Biochemist: The target is the HigA family addiction module antidote protein from a Verrucomicrobiota bacterium, and the binder is an antibody Fv. Every structure and every effect discussed here is a computed prediction; no laboratory binding measurement stands behind any of it. Residues are numbered sequentially along each chain.
Target sequence: MNPTASRIHPGIILRTEFFEPMAITQLAAAKATGIPQSRLSEILAGRRSITPDTAARLGRYFRVDPRNWLNLQVAFDLWKLEQASGRQLNRDVKPLVAA
Starting VH and VL, our first template: VH: EVQLVQSGAEVKKPGESLRISCKGSGYSFTDYLIEWVRQMPGKGLEWMGDIDPEEGDINYSPSFQGHVTISADKSISTAYLQWSSLKASDTAMYYCARSKELTNIGFDYWGQGTLVTVSS VL: DIVMTQTPLSLPVTPGEPASISCKSSQSDLNLNYQHLGRTWYLQKPGQSPQLLIYWGSRRFSGVPDRFSGSGSGTDFTLKISRVEAEDVGVYYCQNAMFDPLTFGQGTKLEIK

Modelled complex:
């Protein structure tokens, strides 16, 4: 299956599907995970990427496979890249001709 | 108050060029994408593409790639939709709307629409 | 491209009665647990621009009356109006707001009979 680009930043999913339903504050999560509160705030606002370290910490905290967070980040990054550079990439790179 | 104000109705002939505008006010223009939507007479809504006015990054629907040009001038909070050579099939209502890429709350505010009529 | 199929396409309703509009997508592949975050509903009243009703599948936009509700999961989403009022007439559109190219349903025309 080809990866699907998605407009949804993973921080939005984290906020709406985890923090809000569970009534978890950013301060409590920051203390429990060791992620700086400012970094967590930026992630939840969609301004900062989820790294493997952050995904691993959130995965332990929420009992979720960290790959879920990373896969969502990849989908968003691909959407953003296509928006910014898709035409240039098409000019620069041609598909391999199959034999 | 958030407003998107579009340029007025246009009556054109096939082959003519046209640029219509969408001016945002009451909010930080560069914090939102501007989305363009076509509605042919009696038909539904079709997404045409978007622009990030801060960076100038543009995404086109494959159906409209190469047929229209989307642009923006952030210094005057205005986005544009442009044709180099209009066709009769371009007759439609054209809307601009804003969206927030990072939160994906949808197209929360829409312009009033610009009716473009292309006839011989 | 994700095709959004609305049913019914025409919905005559007696004032005060409920209404329900179905929106089905042609594909449910990537990140299946979160597809609701890319489902949006709009109302286009006669002679007006579309207006946002529901985002993230079920959240009402500011100023939208609580008689409107959205629900669903996977490929199947529903907009419900608990008690239709005269000002609710118009065409309702669901939207794939998540995967490019963004796509709208065909529209459901709600009318008072």
């Amino acid at each position: 299956m080809n990866p699907t680009a998605s407009r949804i930043h993973p921080g939005i999913i984290l906020r709406t599907e985890f923090f809000e339903p569970m009534a978890i504050t950013q301060l409590a999560a920051a203390k429990a995970t060791g992620i700086p509160q400012s970094r967590l705030s930026e992630i939840l606002a969609g301004r900062r990427s989820i790294t493997p370290d952050t995904a691993a910490r959130l995965g332990r905290y929420f009992r979720v496979d960290p790959r879920n967070w990373l896969n969502l980040q990849v989908a968003f990054d691909l959407w953003k890249l296509e928006q910014a550079s898709g035409r240039q990439l098409n000019r620069d790179v041609k598909p391999l001709v199959a034999a | 108050e958030v407003q998107l104000v579009q340029s007025g109705a246009e009556v054109k002939k096939p082959g003519e060029s046209l640029r219509i505008s969408c001016k945002g006010s009451g909010y930080s223009f560069t914090d939102y994408l501007i989305e363009w939507v076509r509605q042919m007479p009696g038909k539904g809504l079709e997404w045409m593409g978007d622009i990030d006015p801060e960076e100038g990054d543009i995404n086109y629907s494959p159906s409209f790639q190469g047929h229209v040009t989307i642009s923006a001038d952030k210094s005057i909070s205005t986005a544009y939709l442009q044709w180099s050579s209009l066709k009769a099939s371009d007759t439609a209502m054209y809307y601009c709307a804003r969206s927030k890429e990072l939160t994906n709350i949808g197209f929360d505010y829409w312009g009033q629409g610009t009716l473009v009529t292309v006839s011989s | 491209d994700i095709v959004m199929t609305q049913t019914p396409l025409s919905l005559p309703v007696t004032p005060g009665e409920p209404a329900s509009i179905s929106c089905k997508s042609s594909q449910s592949d990537l990140n299946l647990n979160y597809q609701h975050l890319g489902r949006t509903w709009y109302l286009q009243k006669p002679g007006q621009s579309p207006q946002l009703l529901i985002y993230w599948g079920s959240r009402r936009f500011s100023g939208v009356p609580d008689r409107f509700s959205g629900s669903g999961s996977g490929t199947d989403f529903t907009l419900k109006i608990s008690r239709v009022e005269a000002e609710d007439v118009g065409v309702y559109y669901c939207q794939n707001a998540m995967f490019d190219p963004l796509t709208f349903g065909q529209g459901t025309k709600l009318e008072i009979k």
The first step pairs L102P in CDR-H3 of VH with D100P in CDR-L3 of VL. Would you expect L102P + D100P to destabilise the binder–target complex?

Structural biologist: No, predicted stability stays about the same, so the template is unchanged. VH Leu102 packs on target Gly46 and Phe76; Pro102 keeps only Gly46. VL Asp100 has a salt bridge with target Arg7 and a hydrogen bond to Trp79, while Pro100 merely packs against both. VH Ser99 gains a hydrogen bond to Arg7, which may offset part of the lost polar contact.

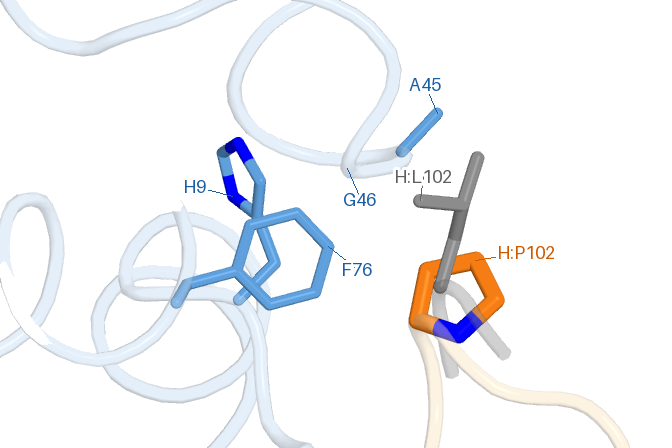
VH L102P, with the old side chain in gray, the new one in orange and target residues His9, Ala45, Gly46 and Phe76 in blue. Here and below, any dashes link polar atoms that lie close in one sampled model; the description keeps to bonds found in a majority of the models.

Biochemist: The next step puts two acids into CDR-L1 of VL: N31D and L37D. Up, down, or flat: predicted binding after N31D + L37D?

Structural biologist: Down, and by a large margin; the template stands. The model finds no reliable placement for this variant, so there are no new contacts to read. In the template, VL Asn31 has no lasting contact and VL Leu37 packs on target Ile13. A likely problem is Asp37, which would put a negative charge beside a nonpolar residue and close to the target's own Glu17. The pair was not separated, though.

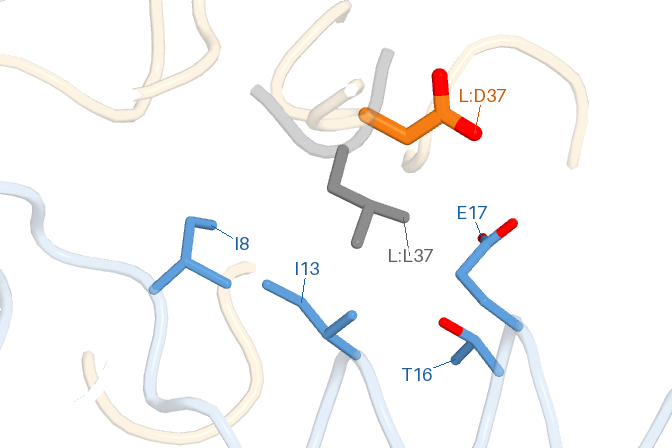
VL L37D, laid onto the earlier design's pose, with target residues Ile8, Ile13, Thr16 and Glu17.

Biochemist: The same VL position now takes an aromatic residue, L37Y, on its own. Should L37Y be considered a gain-of-binding variant?

Structural biologist: Yes, it is predicted to gain binding, and Tyr37 enters the template. Where Leu37 touches only target Ile13, Tyr37 packs on Ile8, Ile13, Thr16 and Glu17 and hydrogen-bonds to the last two. VH Leu102 also picks up a backbone-to-backbone hydrogen bond with His9 and packs on it, while VL Arg59 loses its salt bridge with Glu20. The probable reason is that tyrosine combines a broad aromatic face with a polar hydroxyl, and this patch of the target is itself part greasy, part polar.

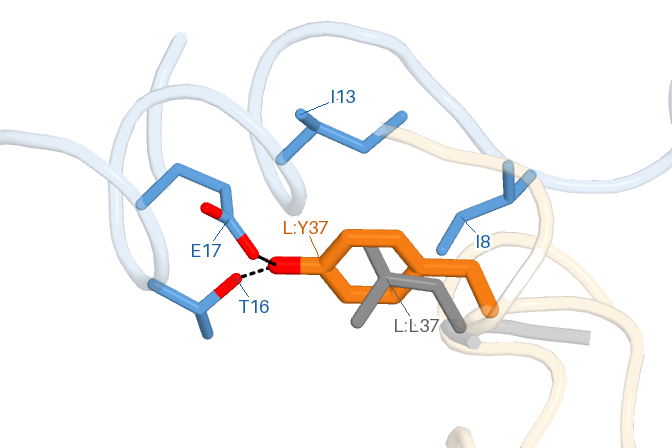
VL L37Y, with target residues Ile8, Ile13, Thr16 and Glu17.

Biochemist: Next, the new tyrosine is replaced by a small polar residue, VL Y37T. What consequence does Y37T have for the predicted binding of the binder to the target?

Structural biologist: Binding is expected to become weaker, so Tyr37 stays. Thr37 still hydrogen-bonds to target Thr16 and Glu17 and packs on Ile8 and Ile13, but it no longer packs on Thr16 or Glu17. The VL Arg59 salt bridge with Glu20 returns, yet VH Leu102 loses its contacts with His9. Since the hydrogen bonds survive, the missing aromatic bulk is the likelier cost.

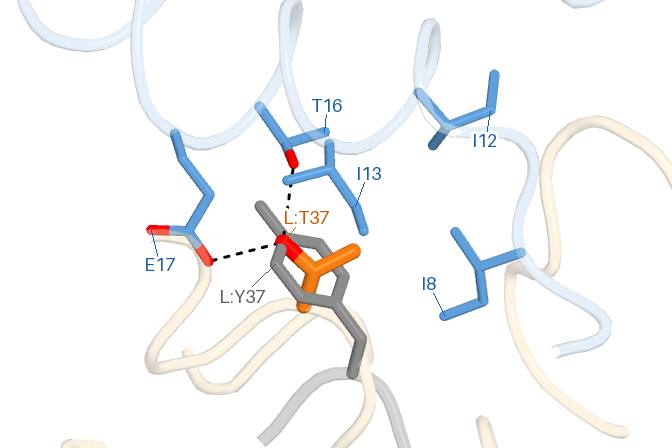
VL Y37T, with target residues Ile8, Ile12, Ile13, Thr16 and Glu17.

Biochemist: This step spans three loops: D57Y in CDR-H2 and N104E in CDR-H3 of VH, with W56K in CDR-L2 of VL. Is the D57Y + N104E + W56K variant predicted to bind less or more avidly than the template?

Structural biologist: Far less avidly, so none of the three is kept. The predicted complex is too uncertain to give new contacts. In the template, VH Asp57 packs on target Gln83 and Ala84, VH Asn104 on Ile8, and VL Trp56 on Ile12 and Thr16. Trading Trp56 for a charged lysine beside Ile12 looks unfavourable, but the result can't be pinned on any one mutation.

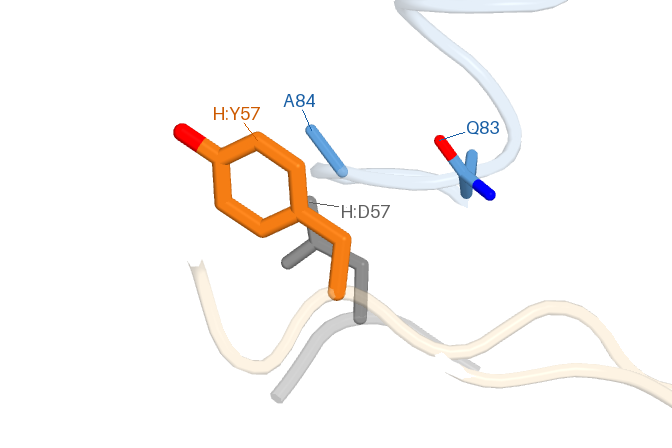
VH D57Y, with target residues Gln83 and Ala84.

Biochemist: Now L33V in CDR-H1 of VH, together with D29L and Y34F in CDR-L1 of VL. Would you expect L33V + D29L + Y34F to destabilise the complex?

Structural biologist: Yes, strongly, according to the prediction; the template is retained. VH Leu33 packs on target Trp79, VL Tyr34 packs on Ile13, Glu17 and Leu72, and VL Asp29 only grazes Pro3. Two of the swaps are modest in size, and no trustworthy pose emerges for the variant, so the contacts don't explain such a large drop.

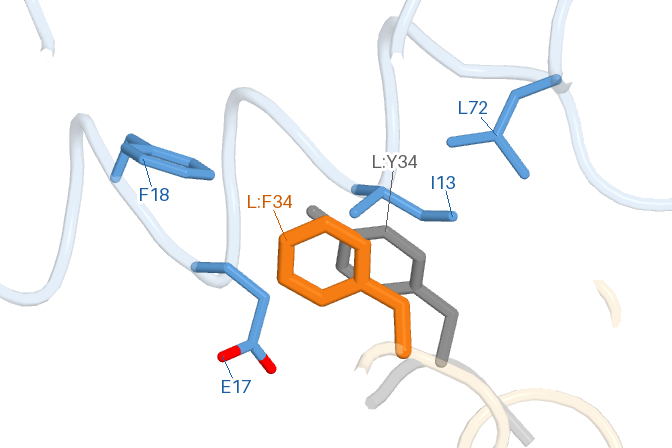
VL Y34F, with target residues Ile13, Glu17, Phe18 and Leu72.

Biochemist: Bulkier rings come next: S99H and L102F in CDR-H3 of VH, and L102F in CDR-L3 of VL. Up, down, or flat: predicted binding after S99H + VH L102F + VL L102F?

Structural biologist: Sharply down, and the template carries on unchanged. VH Ser99 lies near target Arg7, and VL Leu102 packs on that same arginine. VH Leu102 packs on His9 and Phe76 and shares a backbone hydrogen bond with His9. The variant has no dependable modelled interface. Crowding from three larger side chains is a reasonable guess, with no way to say which matters most.

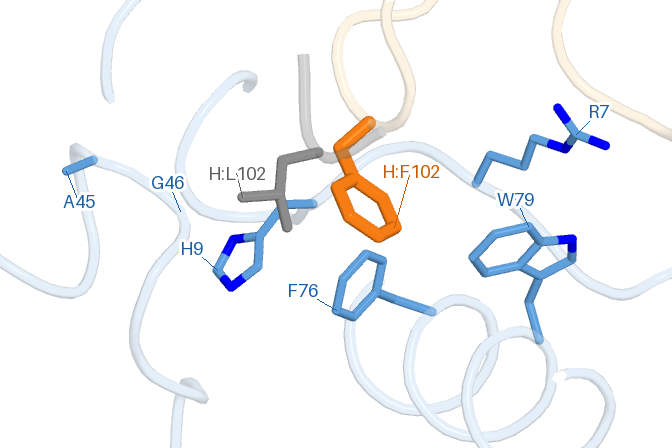
VH L102F, with target residues Arg7, His9, Ala45, Gly46, Phe76 and Trp79.

Biochemist: Three mutations now fall in CDR-L1 of VL: S28R, Y34W and Y37L, the last restoring the starting leucine. Should S28R + Y34W + Y37L be considered a gain-of-binding variant?

Structural biologist: No, it is predicted to lose binding, and the template keeps its own residues. Trp34 holds Tyr34's contacts with target Ile13, Glu17 and Leu72 and adds Phe18 and Trp69. Leu37, however, keeps only Ile13, giving up both hydrogen bonds. VH Leu102 loses His9, VL Trp56 loses Ile12, and Arg28 finds no stable partner. The loss of Tyr37 is a plausible cause, in line with the earlier single change there.

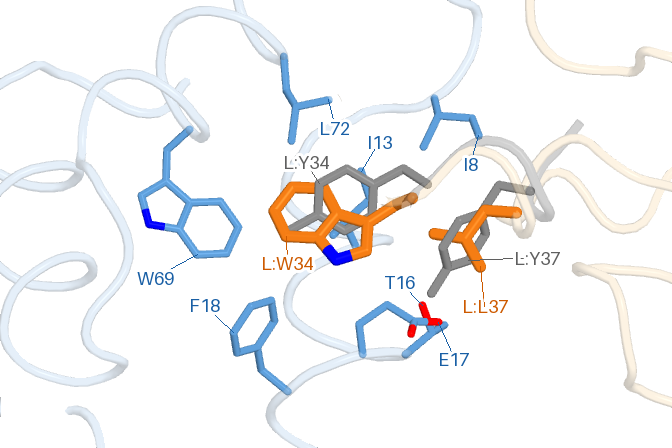
VL Y34W and Y37L, with target residues Ile8, Ile13, Thr16, Glu17, Phe18, Trp69 and Leu72.

Biochemist: The following step joins D57L in CDR-H2 and K100Y in CDR-H3 of VH with D29S in CDR-L1 of VL. What consequence does D57L + K100Y + D29S have for predicted binding?

Structural biologist: Binding is modelled as weaker, so the template does not change. Leu57 packs on target Gln83 and Ala84 just as Asp57 does, and residue 100 has no lasting contact either way. The Ser29 side chain hydrogen-bonds to the backbone of Pro3. Elsewhere, VH Leu33 loses Trp79, while VH Asp50 and Asn59 lose Gln83. Those heavy-chain losses may outweigh the small light-chain gains.

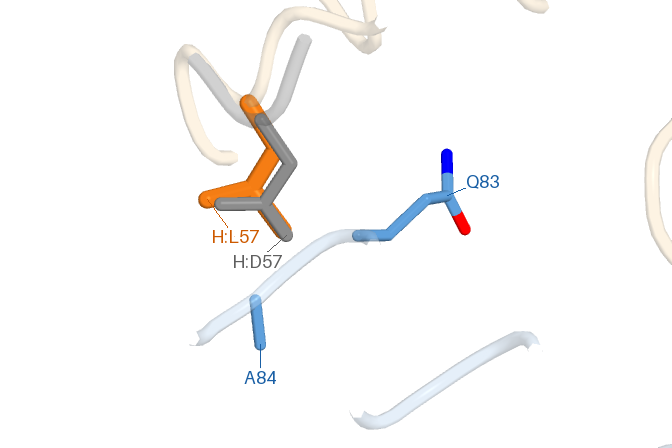
VH D57L, with target residues Gln83 and Ala84.

Biochemist: Here D57Q in CDR-H2 of VH comes with Y37R in CDR-L1 of VL. Is the D57Q + Y37R variant expected to bind less or more avidly than the template?

Structural biologist: Much less avidly, by prediction, and neither mutation is adopted. Gln57 keeps the packing on target Gln83 and Ala84. Arg37 forms a salt bridge with Glu17 and a hydrogen bond to Thr16, but no longer packs on Ile8 or Thr16. VH Leu102 also loses its backbone hydrogen bond with His9, and VH Asp50 its bond to Gln83. It seems that charge pairing at position 37 does not make up for the aromatic ring, though D57Q clouds the reading.

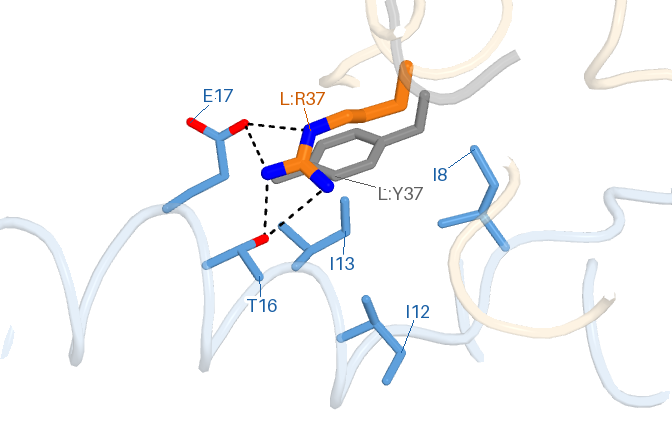
VL Y37R, with target residues Ile8, Ile12, Ile13, Thr16 and Glu17.

Biochemist: Now one side chain is removed and another enlarged: L102G in CDR-H3 of VH and N31F in CDR-L1 of VL. Would you expect L102G + N31F to destabilise the complex?

Structural biologist: No, the complex is predicted to be stabilised, and both mutations join the template. Asn31 only skims target Asn68, whereas Phe31 packs on Asn71, Leu72 and Ala75. Gly102 gives up the packing on His9 and Phe76 but keeps the backbone hydrogen bond with His9. A nonpolar ring meeting Leu72 and Ala75 is a sensible explanation, but this step alone can't divide the credit.

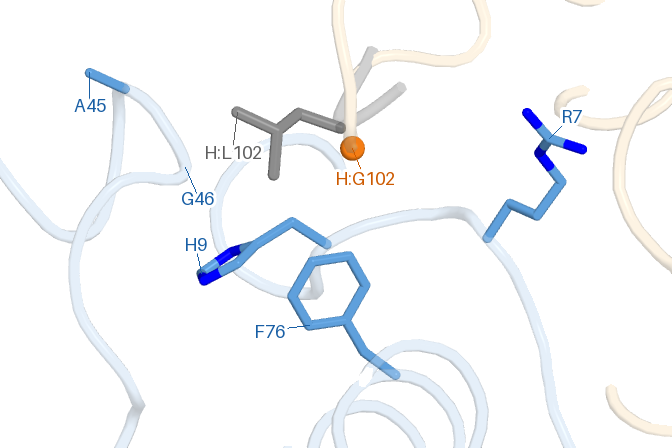
VH L102G, with target residues Arg7, His9, Ala45, Gly46 and Phe76.

Biochemist: From that template, D50L in CDR-H2 of VH is combined with S28N and D29S in CDR-L1 of VL. Up, down, or flat: predicted binding after D50L + S28N + D29S?

Structural biologist: Up, and all three are carried forward. This is surprising on contacts alone: Asp50 has a salt bridge with target Arg7, while Leu50 just brushes Arg7, Trp79 and Gln83. Light-chain residues 28 and 29 have no stable contact before or after. Perhaps the third acid is dispensable, since VH Glu35 and VL Asp100 still pair with Arg7. The contacts don't settle it.

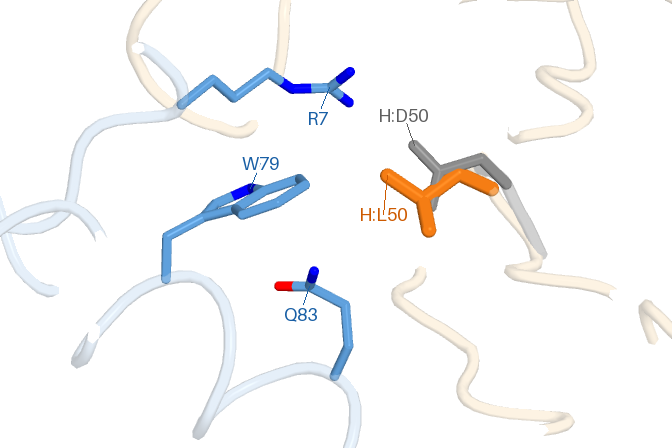
VH D50L, with target residues Arg7, Trp79 and Gln83.

Biochemist: A single mutation follows in CDR-L1 of VL, L30P. Should L30P be considered a gain-of-binding variant?

Structural biologist: No, predicted binding is about neutral, and Leu30 remains in the template. Leu30 makes only slight contact with target Pro3 and Thr4, and Pro30 keeps a slight touch on Pro3. VL Tyr37 loses its packing on Ile8. A residue contributing so little can probably be exchanged at little cost.

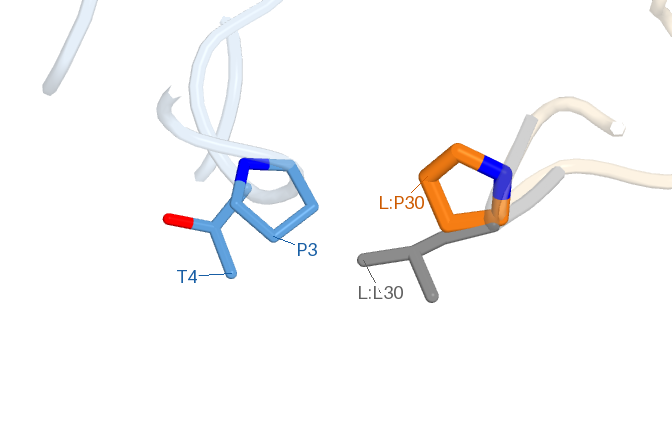
VL L30P, with target residues Pro3 and Thr4.

Biochemist: The next step takes N104E in CDR-H3 of VH with F31I and Y34R in CDR-L1 of VL. What consequence does N104E + F31I + Y34R have for predicted binding?

Structural biologist: Binding is predicted to become much weaker, so the template holds. Glu104 leaves target Arg7 and Ile8, packs on Ile12 and forms a salt bridge with Arg15. Ile31 keeps Leu72 and gains Ile13, but loses Asn71 and Ala75. Tyr34 packs on Ile13, Glu17, Asn68 and Leu72 and hydrogen-bonds to Asn68; Arg34 has just one hydrogen bond, to the backbone of Glu17. Losing that aromatic packing probably hurts, but three mutations changed together.

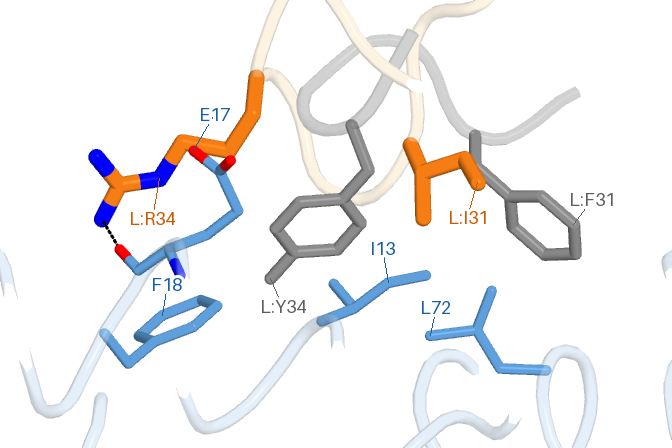
VL Y34R and F31I, with the old binder laid onto the new pose and target residues Ile13, Glu17, Phe18 and Leu72.

Biochemist: A subtle swap now, I58L in CDR-H2 of VH. Is the I58L variant predicted to bind less or more avidly than the template?

Structural biologist: About equally avidly, so Ile58 stays. Ile58 sits lightly against target Glu82, Gln83 and Arg87. Leu58 gains a backbone-to-backbone hydrogen bond with Gln83, while VL Tyr34 stops packing on Asn68. The two side chains are nonpolar and alike in size, which fits a flat result.

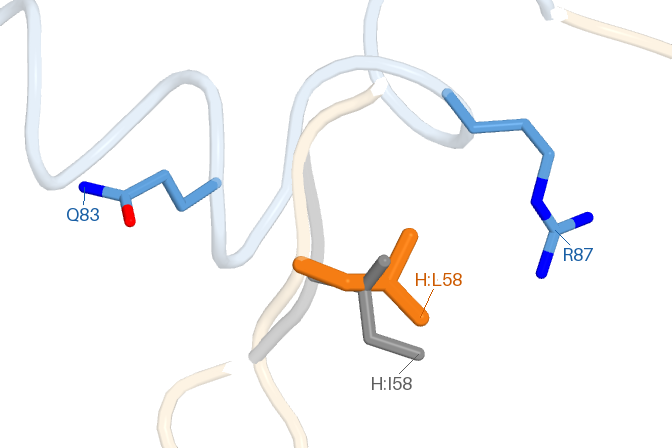
VH I58L, with target residues Gln83 and Arg87.

Biochemist: This step restores the starting residue in CDR-H3 of VH, as the lone mutation G102L. Would you expect G102L to destabilise the complex?

Structural biologist: Yes, severely, in the prediction; Gly102 is kept. Leu102 packs on target His9 and Gly46 but loses the backbone hydrogen bond with His9. VH Asn104 also stops packing on Arg7, and VL Tyr34 loses its hydrogen bond to Asn68. The added bulk probably disturbs the fit here, and because the mutation is alone, the effect belongs to position 102.

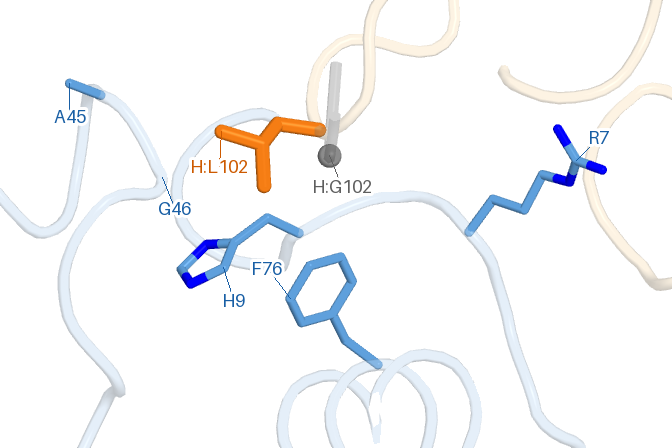
VH G102L, with target residues Arg7, His9, Ala45, Gly46 and Phe76.

Biochemist: The same VH glycine is changed again, G102Q, alongside F31M in CDR-L1 and D100E in CDR-L3 of VL. Up, down, or flat: predicted binding after G102Q + F31M + D100E?

Structural biologist: Far down, and the template is untouched. Gln102 keeps the backbone hydrogen bond with target His9 and packs on His9 and Phe76. Met31 retains only Leu72 of Phe31's three partners. Glu100 preserves both the salt bridge with Arg7 and the hydrogen bond to Trp79. As with Leu102, VH Asn104 loses Arg7 and VL Tyr34 loses its hydrogen bond to Asn68, so a side chain at 102 is a likely contributor, though not an isolated one.

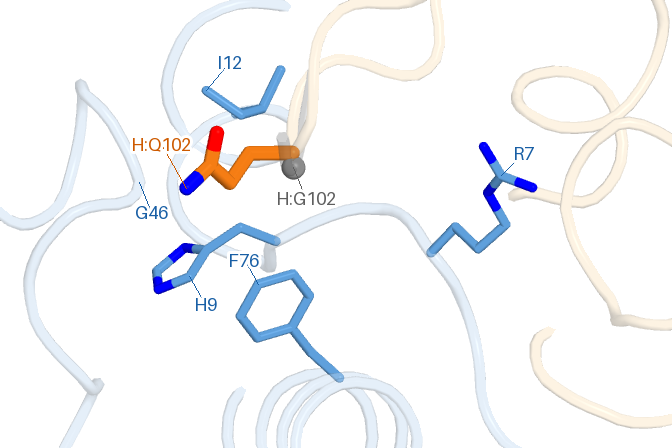
VH G102Q, with target residues Arg7, His9, Ile12, Gly46 and Phe76.

Biochemist: The last step has two mutations in CDR-H2 of VH: L50D, which brings back the starting acid, and D57L. Should L50D + D57L be considered a gain-of-binding variant?

Structural biologist: No, it is predicted to lose binding, so Leu50 and Asp57 remain. Asp50 regains its salt bridge with target Arg7, and Leu57 again packs on Gln83 and Ala84. Yet VH Leu33 loses Trp79 and VL Tyr37 loses Ile8. Another charge pair at Arg7 evidently isn't enough to raise the prediction, though the two mutations can't be separated.

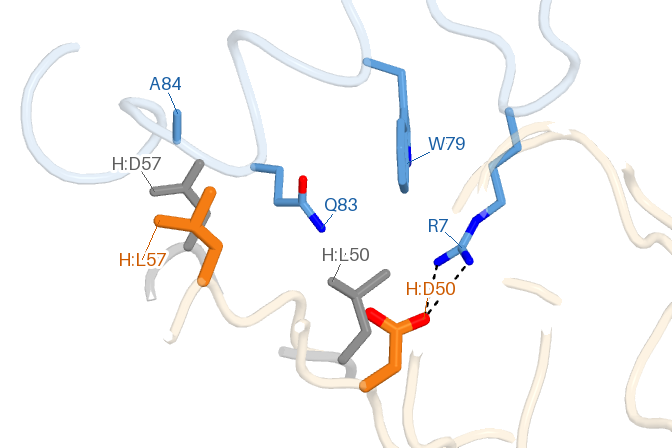
VH D57L and L50D, with target residues Arg7, Trp79, Gln83 and Ala84.

Biochemist: Which design stands at the end?

Structural biologist: The template from the D50L + S28N + D29S step. It carries D50L and L102G in VH, and S28N, D29S, N31F and L37Y in VL, and it is predicted to bind far better than the start.
Final VH and VL: VH: EVQLVQSGAEVKKPGESLRISCKGSGYSFTDYLIEWVRQMPGKGLEWMGLIDPEEGDINYSPSFQGHVTISADKSISTAYLQWSSLKASDTAMYYCARSKEGTNIGFDYWGQGTLVTVSS VL: DIVMTQTPLSLPVTPGEPASISCKSSQNSLFLNYQHYGRTWYLQKPGQSPQLLIYWGSRRFSGVPDRFSGSGSGTDFTLKISRVEAEDVGVYYCQNAMFDPLTFGQGTKLEIK

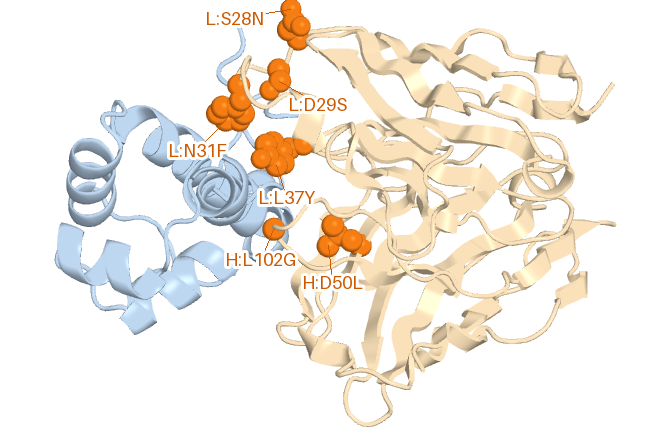
The whole final complex, with the target in pale blue, the binder in pale orange and the side chains that differ from the start as orange spheres.

Biochemist: So what does this target want from a binder?

Structural biologist: The predictions favor aromatic side chains from CDR-L1 against the target's helices. VL position 37 is the clearest case: tyrosine beats leucine and threonine in single changes, and variants with aspartate or arginine there fare far worse. Tyr34 and Phe31 appear to extend that surface over Ile13, Leu72 and Ala75. Their replacements all sit in weaker variants, but always with other mutations. VL Trp56 covers Ile12 and Thr16, and its one replacement, lysine, has the same limitation.

At VH 102 the predictions favor glycine, which leaves the backbone free to pair with His9; leucine alone is costly in the final setting. Around Arg7, acids at VH 35 and VL 100 supply the charge, and a further one at VH 50 seems unnecessary. VH Asp52 and Glu101 pair with Lys80, though neither was tested. VH Asp57 is best left alone for now, since tyrosine, leucine and glutamine there all came in weaker combinations. VH 58 and VL 30 look tolerant.

What to avoid, then, is charge in place of the ring at VL 37, bulk at VH 102, and the assumption that an added salt bridge or extra contact must improve binding.